Q: A tryptophan sits among the strands at this site, with a histidine on a loop nearby. What protein is this?

A: A cupin domain-containing protein from Mycolicibacterium, annotated as (S)-ureidoglycine aminohydrolase. The binder is a nanobody. Every structure and binding effect here is computed, not measured.

Q: These are the starting sequences, each numbered sequentially, with no antibody scheme.

Target: MVASVAVVTHIIGNVNTIELSYSESTVEGHPAISTGVYPLDEVAGGSMGVWEGKPGVFVGAPHADEVFVVLSGSATITAGQDAPVSTAQGDIVRLAKDVEVRWDIAETLRIFYIFP

Nanobody: QVQLVESGGGLVQAGGSLRLSCAASGRYSIIAAMGWFRQAPGKEREFVAAIDLRSGDTYYADSVKGRFTISRDNAKNTVYLQMNSLKPEDTAVYYCAAELDPHFVGLEPGSYHYWGQGTQVTVSS

Predicted structure:
């Protein structure tokens, strides 16, 4: 049996320049903000990728445990009833499944996210 | 890169039922959520229902709660909208939509990245 030839080592893209798909997110009582995403489907079923949020308020709850690395920008992250956490480039952040998270984005936040 | 194809629309009398289907193809593995929206003549496109494809959580507009049910068949990359107790005001073009961002499930059209061509539902009195 000859398996299909898979693409071996290659560059998928660059987290700083990869073209994101943008949409708007709305939170009651706050102006809509723009968020962008590029999901990777070339690795392990595509539960990772690049995401960015423009300045403003974003609210969401991850549907699985999430880990992300801050690539650039800044935000304050508030999960559930926990104390807010300020983020900076290089921080590795974990978010728990189904816990609502408020993102107060001060400078366009770009992350590489993983849902293990 | 993702294609969505709706089916199941048609003409039905008030009180009747219809089941819409939306099949996803292409890079469908990157879809985080799918939704149904509708647009009646002279009106803006409005949210009907959505489903998070990973968790199975569902969301409904108040006007359809208890009458419509969204469901999924992940093996067929298809979502369904079962519409019961149809009313003339449900008459609209129904659109399937896909959202790529796994951090939330959008309830507004602006949150969705891909759209189907729509299927007409007409409910006669």

Describe the predicted binding consequence of P102I or two.

A: Steep decline. In CDR3, both proline and isoleucine rest against the target's Tyr113 and Phe115. The neighbouring binder residue, His103, loses Tyr113 but gains other contacts. That hardly explains so large a drop, though proline's ring may help shape the loop.

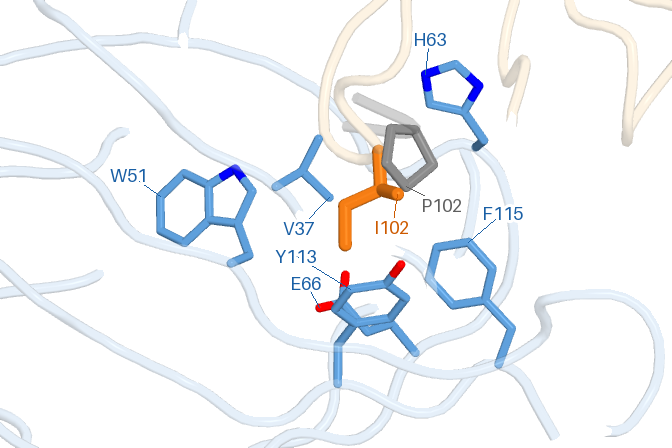
P102I, with the old side chain gray, the new one orange, and target residues including Tyr113 and Phe115 blue. These views use one predicted model apiece and draw its polar contacts as dashes; the discussion ignores those that don't recur across predictions.

Q: Would S29L hurt the binder's grip?

A: Yes, it is predicted to weaken it. Either side chain at this CDR1 position only grazes the target's Asp41. With leucine, the binder's Arg27 loses its salt bridge to Asp41 and Ile30 leaves target Pro39, suggesting that the bulk unsettles the loop.

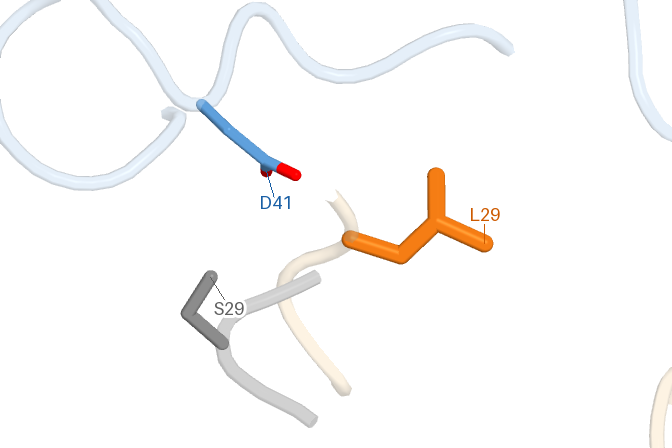
S29L near target Asp41, with the old binder laid onto the new pose.

Q: Is D101P harmful or helpful to the complex?

A: Harmful, by prediction. This CDR3 aspartate hydrogen-bonds to the target's Trp51, which proline's side chain cannot do. Proline lies against target Pro39, Tyr113 and Phe115 instead, the pose shifts, and the binder's His103 and Phe104 lose aromatic contacts.

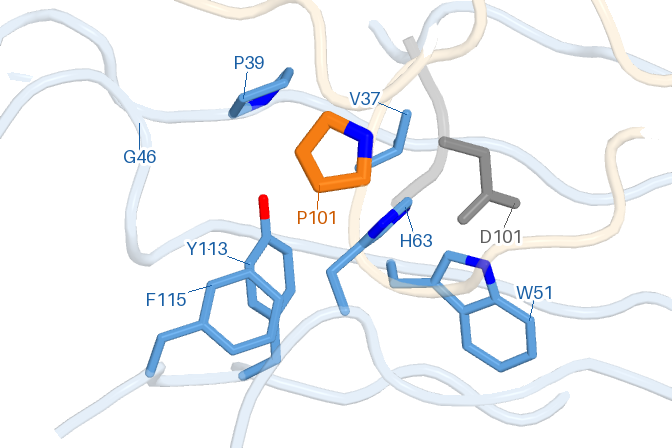
D101P among target Pro39, Trp51, Tyr113 and Phe115.

Q: Describe the predicted consequence of D101S.

A: Decline. Serine's backbone bonds to the target's His63, but the Trp51 bond again disappears, as does the contact between binder His103 and target Tyr113. Both substitutions suggest that the carboxylate helps seat CDR3.

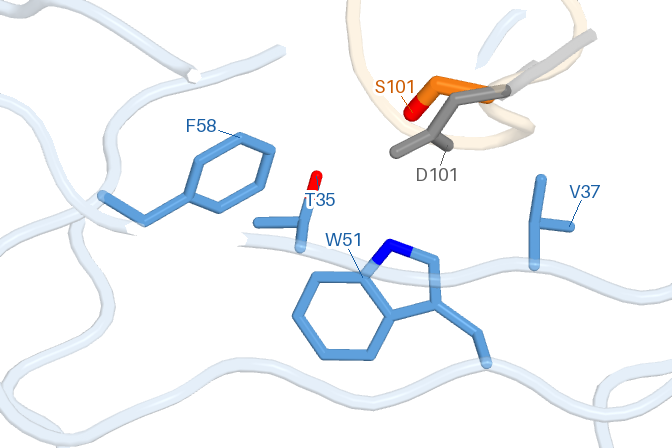
D101S with target Thr35, Val37, Trp51 and Phe58.

Q: Would F104R hurt the grip?

A: No, it is predicted to improve it. The CDR3 phenylalanine lies against the target's Ser25 and Phe58. Arginine keeps the Phe58 contact and adds hydrogen bonds to Ser25 and the Glu24 backbone, while binder Glu108 gains bonds to target Thr26. A long side chain with a polar tip seems to suit this partly aromatic, partly polar surface. This variant becomes the incumbent, the design that further substitutions build on and are compared with.

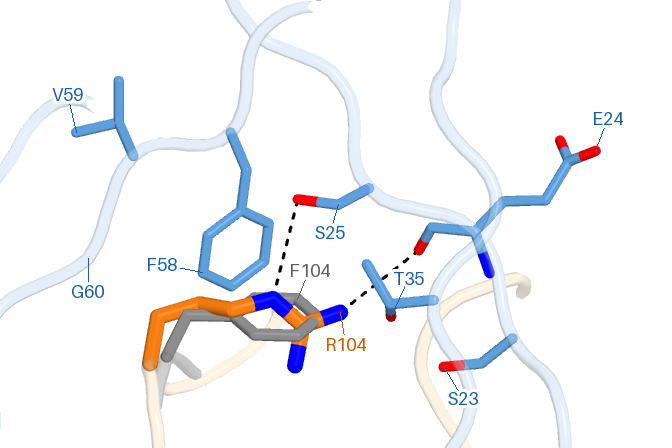
F104R beside target Glu24, Ser25 and Phe58.

Q: Is S111E harmful or helpful?

A: Neither; it is predicted to be roughly neutral. The CDR3 serine's hydrogen bond to the target's Glu24 backbone gives way to bonds with Ser23 and the Thr26 backbone, plus contact with Ser25. The binder's Arg104 and Glu108 lose bonds along the same stretch, so the changes may cancel. Serine stays.

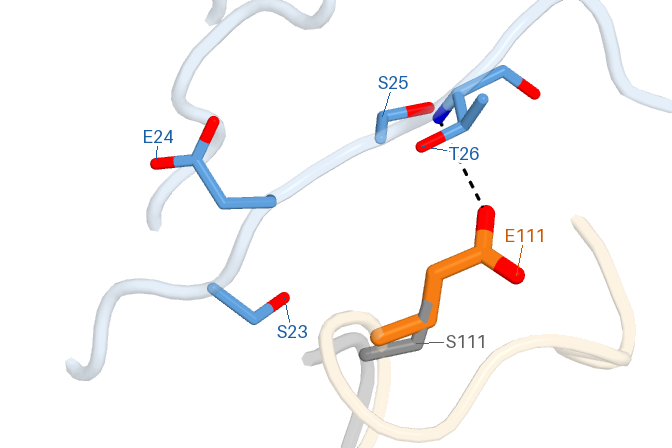
S111E along target Ser23, Glu24, Ser25 and Thr26.

Q: What is predicted for binding with L100S?

A: Decline. Both side chains at this CDR3 position touch the target's Pro39, but serine offers much less nonpolar surface. That may outweigh the hydrogen bonds gained elsewhere.

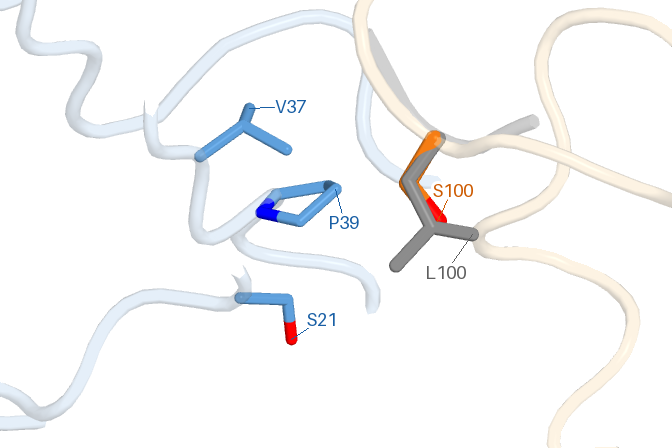
L100S near target Val37 and Pro39.

Q: Would D52S hurt the grip?

A: No, predicted binding holds steady. In the incumbent, this CDR2 aspartate only brushes the target's His63. Serine sits against it and forms a hydrogen bond, and other bonds appear, while binder Arg104 loses its bond to target Ser25. The extra contacts bring no clear benefit, and the incumbent stands.

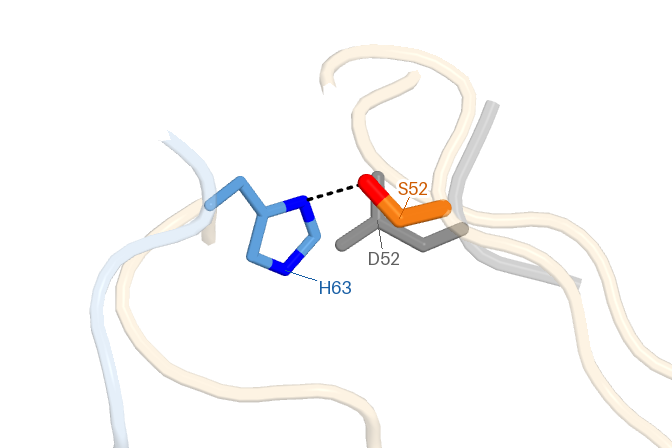
D52S beside target His63.

Q: Is R27K harmful or helpful?

A: Neither, in the model. The CDR1 arginine forms a salt bridge with the target's Asp41 and a hydrogen bond to the Pro39 backbone, whereas lysine scarcely reaches Asp41. Those bonds appear dispensable, at least with the positive charge preserved. Arginine stays.

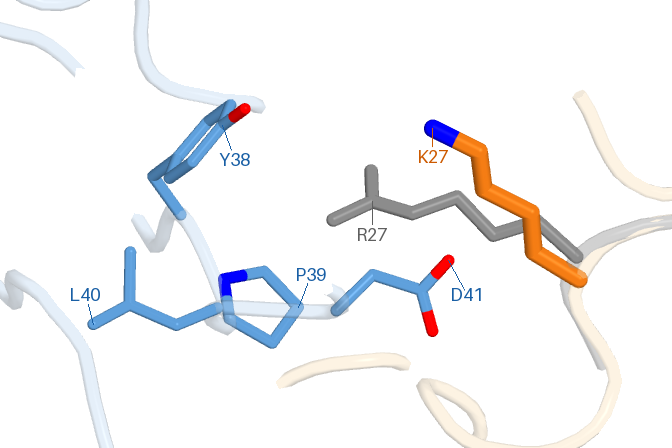
R27K near target Pro39 and Asp41.

Q: Describe the predicted consequence of P102M.

A: None. Methionine keeps the target's Phe115, gives up Tyr113, and gains both side-chain contact and a backbone hydrogen bond with His63. Binder Arg104 loses its bonds to target Glu24 and Ser25. Perhaps this flexible chain adapts where branched isoleucine cannot, but proline is retained.

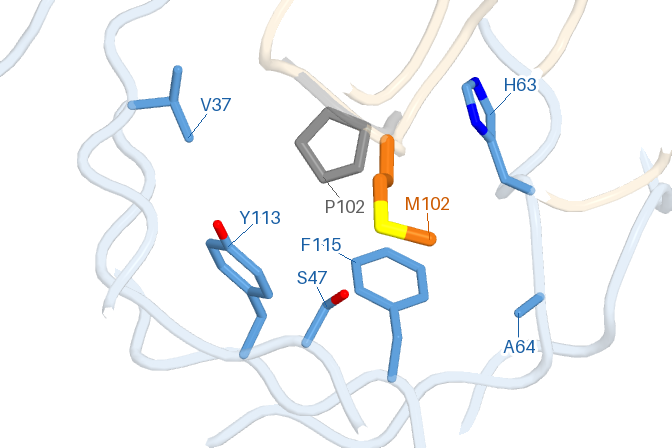
P102M among target His63, Tyr113 and Phe115.

Q: Would E108R hurt the grip?

A: No, binding is expected to hold steady. The CDR3 glutamate's hydrogen bonds to the target's Thr26 become simple contact, while binder Ser111 and His113 gain bonds to target Ser23. The sign of the charge seems to matter little here, and glutamate remains.

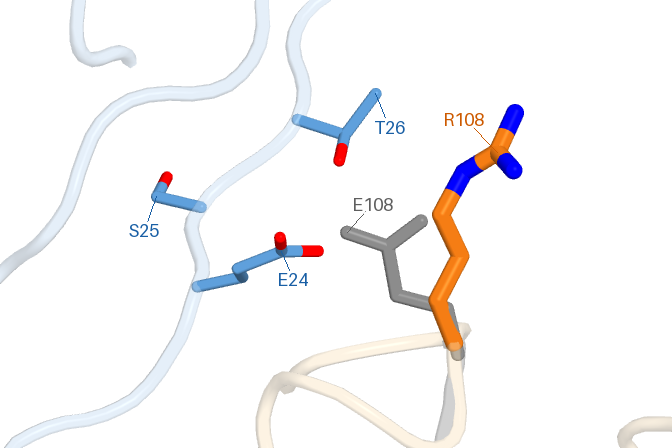
E108R beside target Ser25 and Thr26.

Q: Is S55D harmful or helpful?

A: Roughly neutral, by prediction. This CDR2 serine has only glancing contact with the target's His63. Aspartate brings a negative charge near target Asp98, but any repulsion appears small or offset. The incumbent is unchanged.

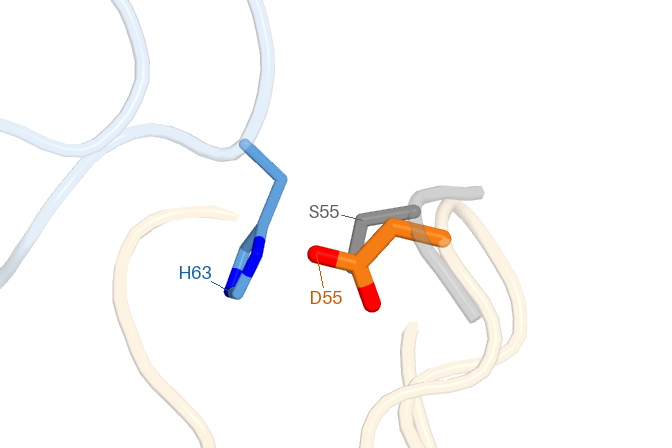
S55D near target His63.

Q: Describe the predicted consequence of D52I.

A: Improvement. Isoleucine settles against the target's His63, which aspartate hardly meets. Binder Arg27 gains a hydrogen bond to target Tyr38, Arg54 moves from His63 to Phe115, and Asp57 forms a salt bridge with Lys97, though bonds to Ser25 and Thr26 are lost. Since serine also touches His63 without benefit, nonpolar cover for the ring may be what counts. This variant is the new incumbent.

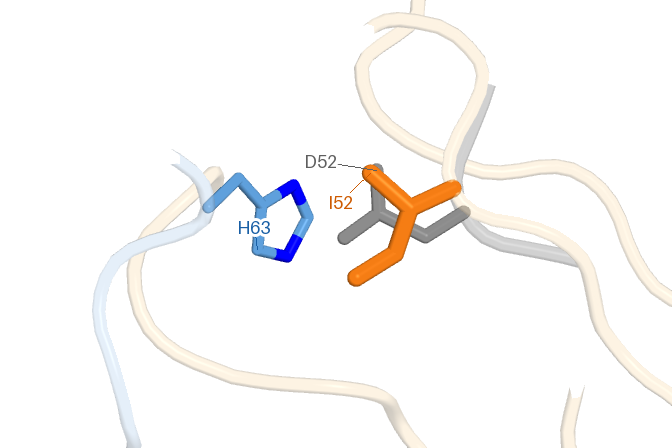
D52I beside target His63.

Q: Would D57H hurt the grip?

A: No, the prediction is about level. The CDR2 aspartate pairs with the target's Lys97 but also lies near the like-charged Asp98. Histidine only skims Asp98, so attraction and repulsion may vanish together. Binder Asp101 also loses a bond to target Thr35. Asp57 stays.

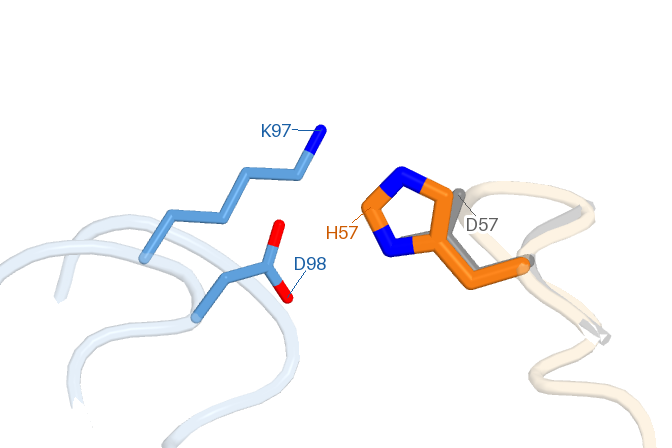
D57H near target Lys97 and Asp98.

Q: Is I52V harmful or helpful?

A: Neither, as computed. Valine is one carbon smaller and still rests on the target's His63, consistent with a preference for a branched, nonpolar side chain. Isoleucine is kept.

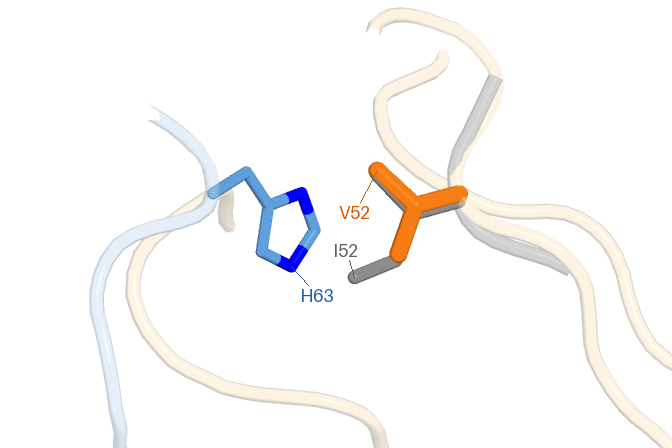
I52V beside target His63.

Q: Describe the predicted consequence of P102F.

A: Decline. In the incumbent, proline contacts the target's His63, Tyr113 and Phe115 and has a backbone bond to His63. Phenylalanine keeps all but Tyr113. Methionine tolerates that same loss, so the cause may be the large, rigid ring disturbing the wider fit: binder Arg27, Arg54 and Asp57 lose their links to target Tyr38, Phe115 and Lys97, respectively.

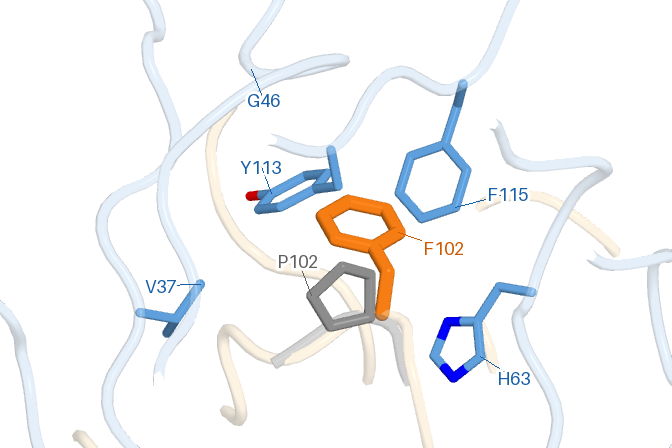
P102F among target His63, Tyr113 and Phe115.

Q: Which design is best overall?

A: The one carrying F104R and D52I. It is predicted to bind far better than the start, with a confidently modelled interface.

Final sequence: QVQLVESGGGLVQAGGSLRLSCAASGRYSIIAAMGWFRQAPGKEREFVAAIILRSGDTYYADSVKGRFTISRDNAKNTVYLQMNSLKPEDTAVYYCAAELDPHRVGLEPGSYHYWGQGTQVTVSS

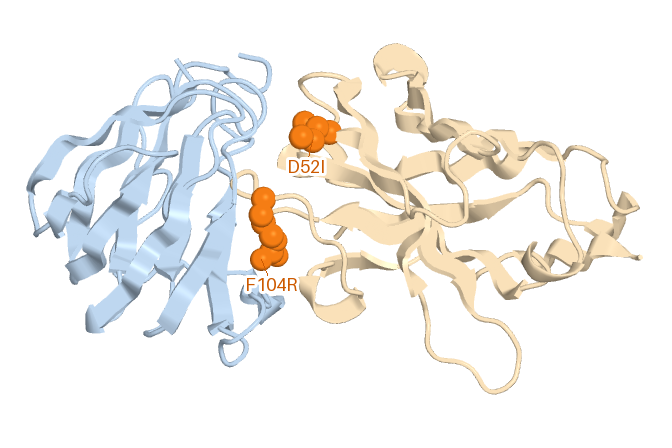
The whole final complex, target pale blue and binder pale orange, with the side chains that differ from the start as orange spheres.

Q: What does this target want from a binder?

A: The predictions favor a CDR3 fitted to the target's aromatic residues. Binder Asp101 supplies a carboxylate for Trp51 and Thr35, and Pro102 fits against His63, Tyr113 and Phe115. His103, never substituted, contacts Trp51, Phe58 and Tyr113 and hydrogen-bonds to Glu66.

They also favor arginine at binder position 104, lying on target Phe58 with a polar partner on the nearby strand, Ser23 in the final model. Position 52 does best with isoleucine or valine against target His63, and position 100 prefers leucine to serine beside Pro39. Binder positions 27, 55, 57, 108 and 111 each tolerate the one substitution tried, so their individual polar contacts look less decisive.

The predictions argue against leucine at binder position 29, shrinking Leu100 to serine, removing the carboxylate at 101, and placing isoleucine or phenylalanine at 102.